The target, a metallo-beta-lactamase domain-containing protein from the Terrabacteria group: MKLTENIYLVGGGPFGLSHEFDSSIYLVDCGNDFVLIDTGAGIDTYKIIDNVKKDGLNPEKISYIFLTHSHADHSSGAAELQKKLGAEVCISEIEADLLSSDDEKKLQLDVAKRSGLYSPDYTFKPCKASKLLKHNALIKVGKFTFRSIVVPGHSKGSICYYAELPEGKTLFTGDVVFFDGAIGLLNCEGSSLSDYREYINRIEDLNIEILLPGHFVFSLSNSDRHIKKAINSLRLLGIPKNFI

The starting binder, a 125-residue nanobody: QVQLVESGGGSVQAGGSLRLSCAASGNTSSIRVMGWFRQGPGKEREGVASIDLKSGGRYYTDSVKGRFTISQDNAKNTIYLQMNSLKPEDTAMYFCAGLVKGPRGVFSVYFEYYWGRGTQVTVSS

Here is the predicted structure of the unmutated complex.
């Protein structure tokens, strides 16, 4: 589904675009090369490729896969797509070990299965990243440059990807910040309110036009208001608005 | 299940200093952030300062930066507000507040505020 001149939504369970466990999956048309943002849960991953084709795009032009973080609903499709497309898989250096792990306890997938978030027979598909990203790394893809902004809080190595596109300043936030300034705080290891409070300033003053989160509604205009609301809720004695 | 008790309020001349204390009791292990609100005559309650009890990270409203310092005891049950260079506009009832974070479900959380009864600070010109 085309969202803007250069941005497509090509997966997402709640949108009915791909498997029900999938986070939102974005594609950026960078000209001769494409970027895919996240990969879903690794179930029926062919639907993502089919959506790219239905939008009139050539999936072989996907040269980069940018992972926002290692949680299964975002990253478990990465290994299959890396093999099929020959794309370079990028993630924070901080989360690389989780991405490549098959230890369900380390991934907290055992708890997620017991709670009913995933079926008992669901398996995480490990991936070896092609490139490990540091905070403020710059990645040129075709005609655009992306900046990886590491914002701990939802996970230790969560990345917001920033780009200055013709349609406006764009931020792919994964599960860091959502529509209306909601945050992605979890009751699990690696998620931290203190990290959110310390590091949320890293996305301050970007003057974002377009916000593309890993869940819920995206925002295609005047989106800096969502970032400001999240920051204000985390400073002083604000009450954070949590996504769940 | 959390009780917050303020002390250290009083009257002082402009340019003077006061130190507020807030002691927490009850289920204090769930408190993540503590701080101070104030309410002046005919005004709405405003945040003054906060401290993250885990990281020690601090925030201040602009009107008190450089004059007020929030700190915590190492036991993490008491916070302090050192108020220097006091002005008449700092006259308010000062309330201690604690932000509790707790589990709601397997991965979800809730937030709840607890408040003290307040302590009066009066700065005469």
């Amino acid at each position: 589904m085309k969202l803007t001149e250069n941005i497509y939504l090509v997966g997402g369970g709640p949108f009915g675009l791909s498997h029900e466990f999938d986070s939102s999956i974005y594609l950026v048309d960078c000209g001769n090369d494409f970027v895919l943002i996240d990969t879903g849960a690794g179930i029926d991953t062919y639907k993502i490729i089919d959506n790219v084709k239905k939008d009139g795009l050539n999936p072989e032009k996907i040269s980069y896969i940018f992972l926002t973080h290692s949680h299964a609903d975002h990253s478990s499709g990465a290994a299959e797509l890396q093999k099929k497309l020959g794309a370079e898989v990028c993630i924070s250096e901080i989360e690389a070990d989780l991405l490549s792990s098959d230890d369900e306890k380390k991934l907290q997938l055992d708890v997620a299965k017991r709670s009913g978030l995933y079926s008992p027979d669901y398996t995480f598909k490990p991936c070896k990243a092609s490139k490990l990203l540091k905070h403020n790394a710059l990645i040129k893809v075709g005609k655009f440059t992306f900046r990886s902004i590491v914002v701990p809080g939802h996970s230790k190595g969560s990345i917001c990807y920033y780009a200055e596109l013709p349609e406006g300043k764009t931020l792919f936030t994964g599960d860091v910040v959502f529509f209306d300034g909601a945050i992605g705080l979890l009751n699990c290891e690696g998620s931290s309110l203190s990290d959110y409070r310390e590091y949320i300033n890293r996305i301050e003053d970007l003057n974002i036009e377009i916000l593309l989160p890993g869940h819920f509604v995206f925002s295609l205009s005047n989106s800096d208001r969502h970032i400001k609301k999240a920051i204000n809720s985390l400073r002083l004695l604000g009450i954070p608005k949590n996504f769940i | 299940q959390v009780q917050l008790v303020e002390s250290g309020g009083g009257s002082v001349q402009a340019g003077g200093s006061l130190r507020l204390s807030c002691a927490a009791s009850g289920n204090t292990s769930s408190i993540r952030v503590m701080g101070w609100f104030r309410q002046g005559p005919g005004k709405e309650r405003e945040g003054v300062a906060s401290i993250d009890l885990k990281s020690g990270g601090r925030y201040y409203t602009d009107s008190v930066k450089g004059r007020f310092t929030i700190s915590q005891d190492n036991a993490k049950n008491t916070i302090y507000l050192q108020m220097n260079s006091l002005k008449p506009e700092d006259t308010a009832m000062y309330f201690c507040a604690g932000l509790v974070k707790g589990p709601r479900g397997v991965f979800s959380v809730y937030f709840e505020y607890y408040w003290g009864r307040g302590t009066q600070v009066t700065v005469s010109s």

The site combined a helical stretch of the target carrying Ser194 and Arg197, the loop from Leu185 to Cys188, a patch around Val111 and Leu117, and the C-terminal segment from Arg235 to Ile244. The nanobody met it mainly through CDR2 and CDR3. Residues are numbered sequentially along each chain, not by an antibody scheme. Nothing was measured: all structures and effects on binding were computed. Each variant was made from, and compared with, the best design so far, called the template.

The first variant combined V33S and V109N. The binder's Val33, in CDR1, had packed against target Arg197, and Val109, in CDR3, against Leu185 and Asn187. The pair was predicted to weaken binding greatly, and no reliable pose emerged. Both mutations put polar groups where nonpolar ones had packed, a plausible cost at either position.

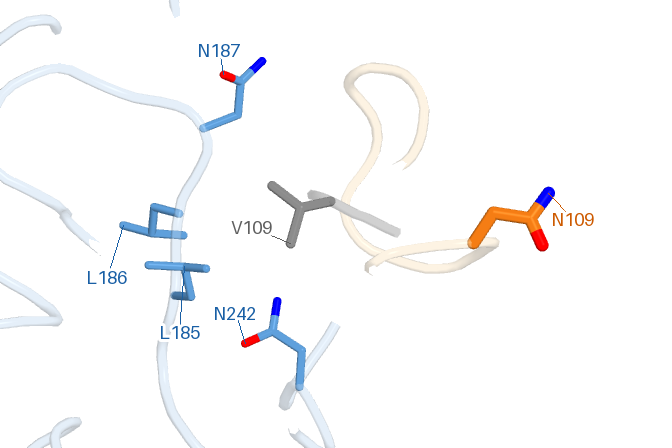
V109N superimposed on the template's pose near Leu185 and Asn187, with the old side chain gray, the new one orange and target residues blue. Only one of the repeated predictions is pictured each time, with dashes for its possible hydrogen bonds; a bond that most other predictions lack is treated as absent in the text.

K54L and F107V came next. Binder Lys54 only grazed target Ser194, whereas Phe107 lay against Val111, Ala112, Leu117 and Cys188 and made a backbone hydrogen bond with Asn187. This variant ranked far lower and could not be placed with confidence. Valine probably cannot span the patch that the ring covered, although K54L may have contributed.

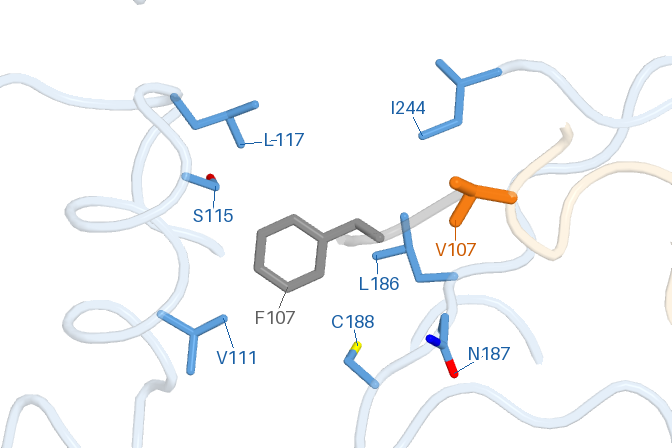
F107V superimposed on the template's pose, among target Val111, Leu117, Asn187 and Cys188.

V33D replaced the valine against target Arg197, while P103F changed a CDR3 proline that brushed Asn187. Together they were computed to be unfavorable. Asp33 formed a salt bridge with Arg197 and touched Leu237, and Phe103 packed on Asn187, but binder Tyr59 and Tyr113 lost hydrogen bonds to the target backbone. The new charge pair apparently did not repay the disturbance around it.

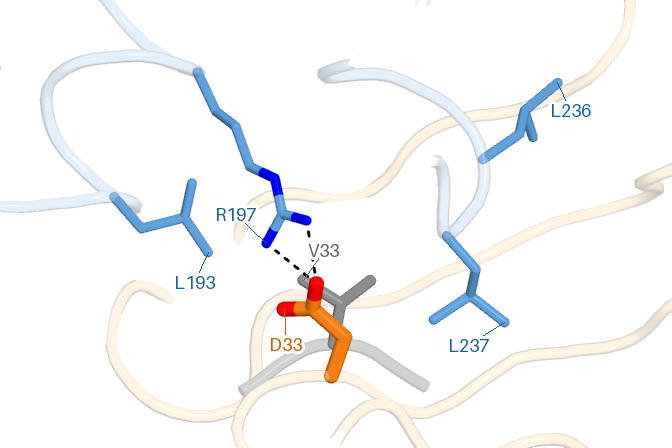
V33D beside target Arg197, Leu236 and Leu237.

D52Q was paired with K101H. In CDR2, Asp52 had hydrogen-bonded to target Ser194 and formed a salt bridge with Arg197; in CDR3, Lys101 had hardly reached Leu185. The variant was predicted to destabilize the complex substantially. Gln52 kept the bond to Ser194 and His101 packed on Leu193, but the salt bridge was gone, as was binder Ser50's hydrogen bond to Arg197. Depriving the arginine of both partners is the likeliest explanation.

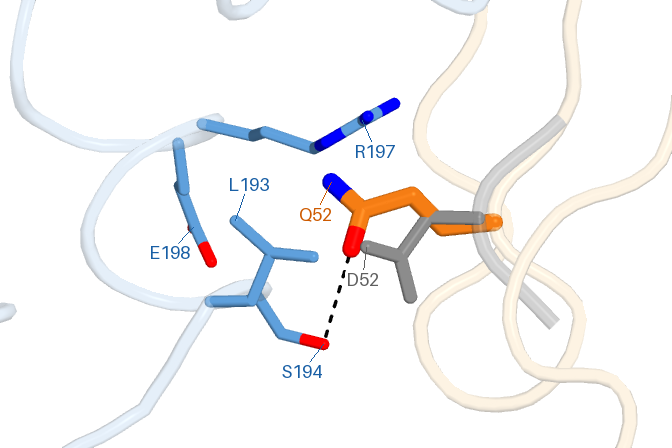
D52Q with target Ser194 and Arg197.

S50V and K101L changed the CDR2 serine, which hydrogen-bonded to target Arg197 and the backbone of Leu236, and the lysine near Leu185. The result ranked far lower. Val50 still packed on Leu236 and Leu237, and Leu101 reached Leu185 and Leu193, but valine has no hydroxyl for those bonds, and the Asp52 salt bridge also disappeared. The added nonpolar contact seemed a poor exchange for that polar network.

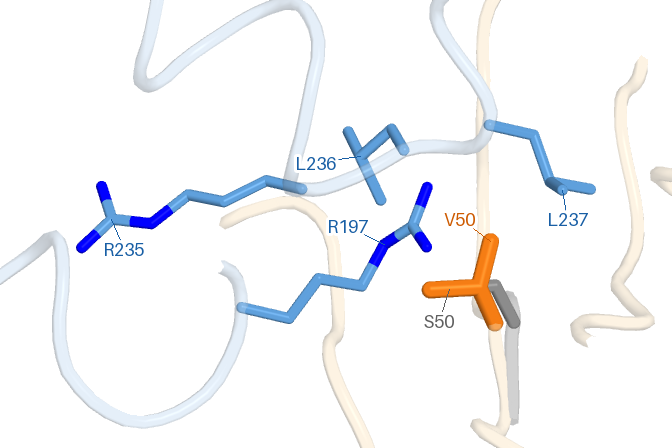
S50V among target Arg197, Leu236 and Leu237.

S108Y and F111L both lay in CDR3, where Ser108 had touched target Ile244 and Phe111 had packed on Leu185 and Pro240. This pair was predicted to strengthen binding and became the template. Tyr108 reached Leu117 and Leu186 as well as Ile244, while Leu111 shifted to Asn242, and binder Ser50 now bonded to the backbone of Arg235. An aromatic ring bridging hydrophobic residues could account for the gain, though the two mutations were not separated.

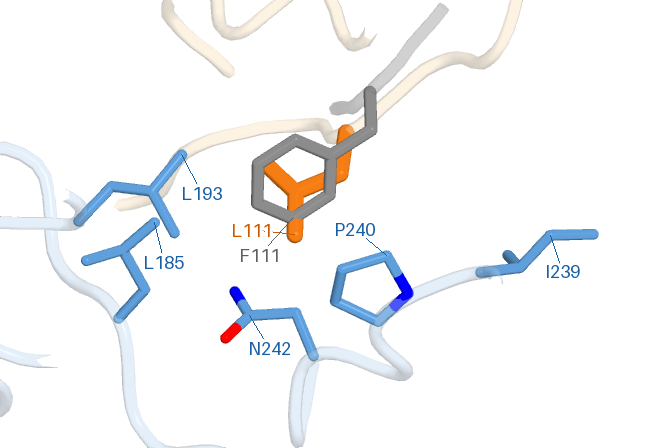
F111L near target Leu185, Pro240 and Asn242.

Y59Q, F107S and L111M were then made together. In CDR2, Tyr59 had packed on target Arg197 and Arg235 and bonded to the Arg197 backbone; Phe107 covered the Val111 patch, and Leu111 touched Asn242. The combination was computed to be strongly unfavorable, leaving no dependable pose. Removing two aromatic rings from different parts of the interface probably cost too much packing.

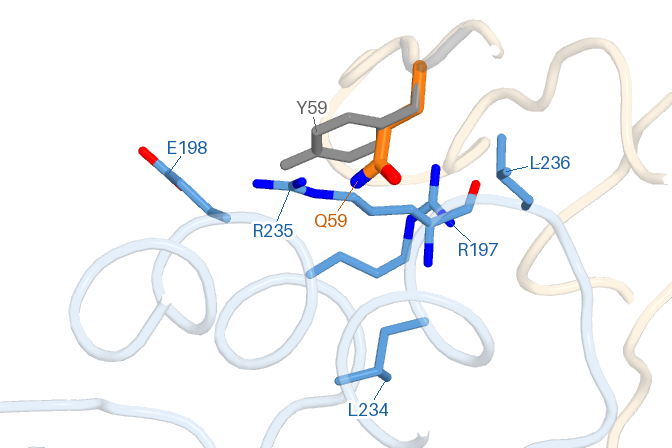
Y59Q superimposed on the template's pose, beside target Arg197 and Arg235.

Another variant carried I51L, F107L and Y108S. Binder Ile51 was at the fringe of target Arg197, while Phe107 and Tyr108 both touched Leu117 and Leu186. It ranked far lower, and its placement was uncertain. Ser108 had been compatible with the starting pose, which suggests that even leucine was a poor substitute for Phe107, although I51L cannot be excluded.

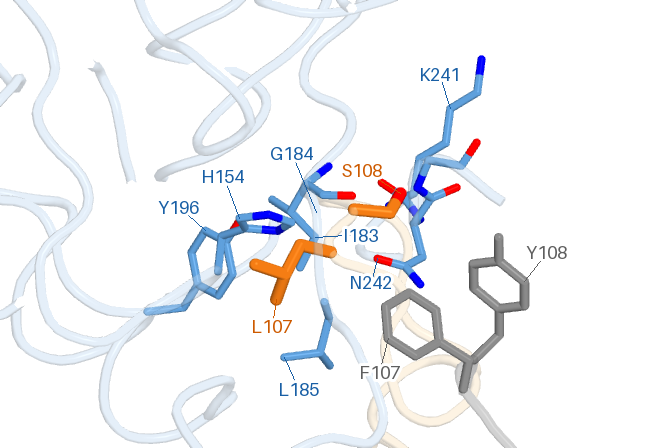
F107L and Y108S superimposed on the template's pose, with target Leu185, Asn242 and Phe243 among the residues drawn.

L99S and L111F altered CDR3 leucines that rested on target Pro240 and Asn242, respectively. Predicted binding weakened sharply, and no pose was convincing. Since Phe111 merely restored the starting residue, suspicion falls on Ser99, which may have removed nonpolar support from both the interface and the loop itself.

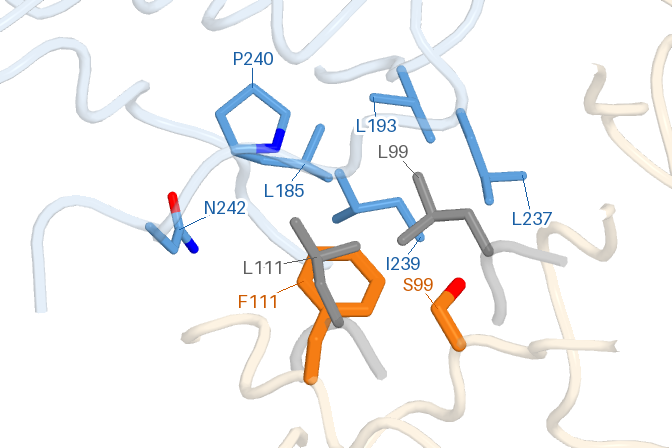
L111F and L99S near target Leu185, Pro240 and Asn242.

K54E, K101V and V106P followed. Binder Lys54 still skimmed target Ser194, Lys101 now packed on Leu185, and Val106 touched Val111 while its backbone bonded to Asn187. The trio was predicted to stabilize the complex and was carried forward. Glu54 remained peripheral, Val101 kept Leu185, and Pro106 kept Val111 without the hydrogen bond. The contacts do not explain the gain; proline may have stiffened CDR3, or removing two lysines may have suited a site containing arginines.

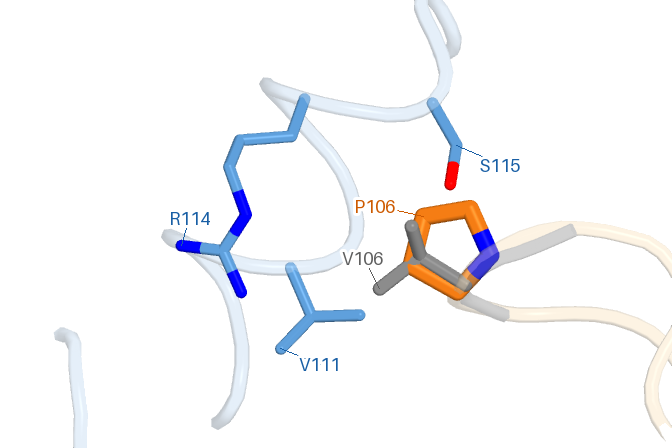
V106P near target Val111, Arg114 and Ser115.

D52Q was tried again, now with V109F. Asp52 still engaged target Ser194 and Arg197, and Val109 lay against Leu185, Leu186 and Asn187. This variant ranked far lower and gave no trustworthy pose. Gln52 had earlier left a recognizable complex, so a ring too bulky for position 109 may have compounded the loss of charge.

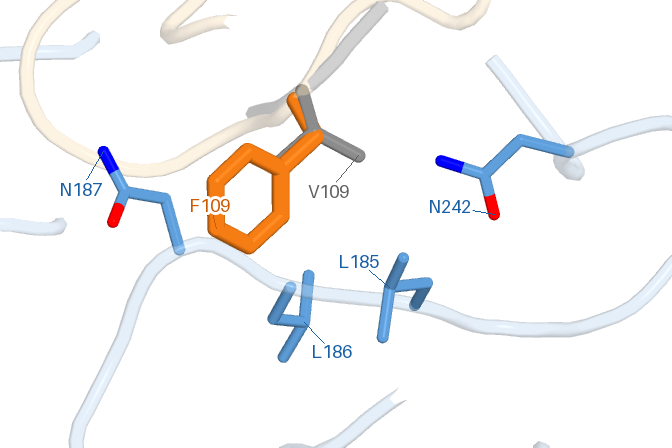
V109F against target Leu185, Leu186 and Asn187.

R32F changed a CDR1 arginine at the edge of target Leu193 and Ser194, and S50G removed the side chain bonded to Arg197 and the Arg235 backbone. The effect was computed to be highly unfavorable. Phe32 found no stable contact, Gly50 made only glancing ones, and binder Val33 and Tyr59 both left Arg197. As with valine at position 50, losing the hydroxyl appeared to loosen the arrangement around the arginine.

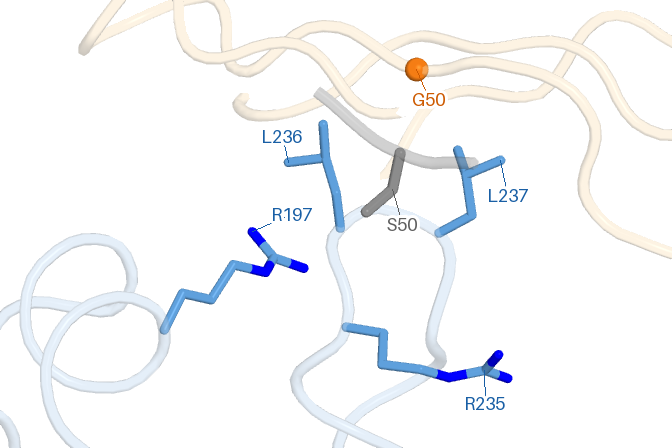
S50G with target Arg197, Arg235 and Leu236.

S30I was combined with Y113L. Ser30, in CDR1, had no lasting target contact, whereas Tyr113, in CDR3, lay along Leu237 to Pro240 and bonded to the Gly238 backbone. The variant ranked higher and became the template. Ile30 stayed clear of the target and Leu113 touched only Ile239, but binder Val33 and the framework residue Phe37 gained packing on Leu236. The smaller side chain may have let that target loop settle closer, though an indirect effect of Ile30 is possible.

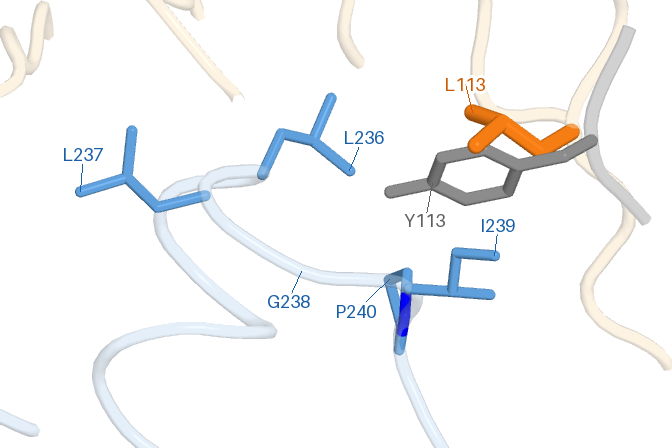
Y113L beside target Leu237, Gly238, Ile239 and Pro240.

D52Y and E54S removed two CDR2 carboxylates, one engaging target Ser194 and Arg197, the other scarcely touching Ser194. They were predicted to weaken binding. Tyr52 packed on Leu193, Ser194 and Arg197 and bonded to the Leu234 backbone, while Ser54 made no steady contact. However, the salt bridge vanished, along with hydrogen bonds from binder Ser50 and Tyr59 to Arg197. Broader packing seemingly could not replace them.

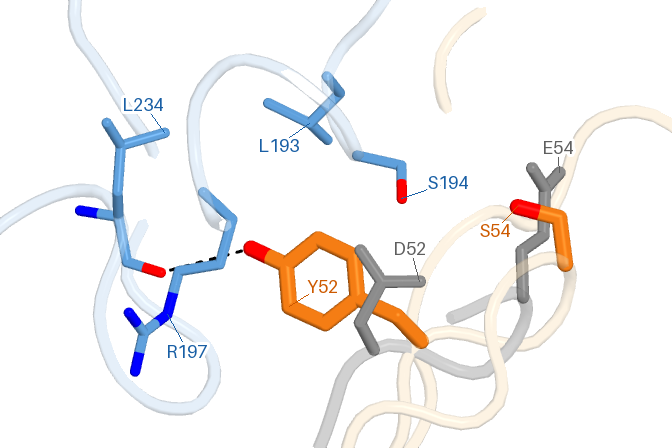
D52Y and E54S near target Leu193, Ser194, Arg197 and Leu234.

The best design carried S30I, K54E, K101V, V106P, S108Y, F111L and Y113L. It ranked far higher than the start, with a confidently predicted interface, and had this sequence: QVQLVESGGGSVQAGGSLRLSCAASGNTSIIRVMGWFRQGPGKEREGVASIDLESGGRYYTDSVKGRFTISQDNAKNTIYLQMNSLKPEDTAMYFCAGLVVGPRGPFYVYLELYWGRGTQVTVSS

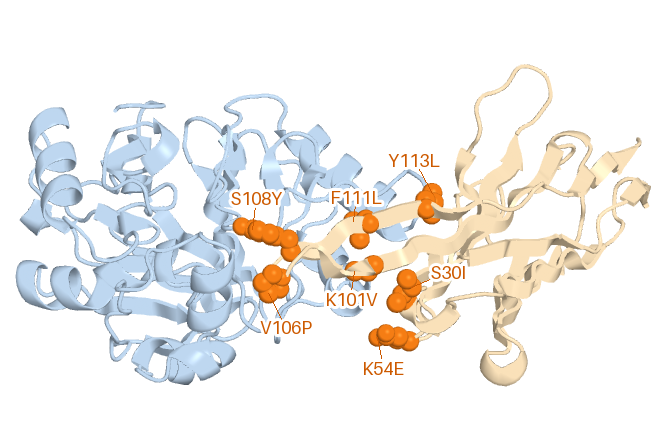
The final complex, with the target pale blue, the binder pale orange and side chains that differ from the start as orange spheres.

The predictions favor a binder that surrounds target Arg197 with a small hydroxyl side chain at position 50, a carboxylate at 52, tyrosine at 59 and valine at 33. Across the site, they favor nonpolar packing from CDR3: phenylalanine at 107 against target Val111, Ala112 and Leu117, tyrosine at 108 against Leu186 and Ile244, and compact valine at 109 against Leu185 and Asn187. Aliphatic residues at 99, 101, 111 and 113 suited the surface around target Leu185 and Ile239 to Asn242, and proline was accommodated at 106.

Because mutations always came in groups, these preferences are inferences. The predictions argue against shrinking Phe107, making positions 99 or 109 polar, enlarging 109, and above all trading the polar bonds to target Arg197 for extra packing.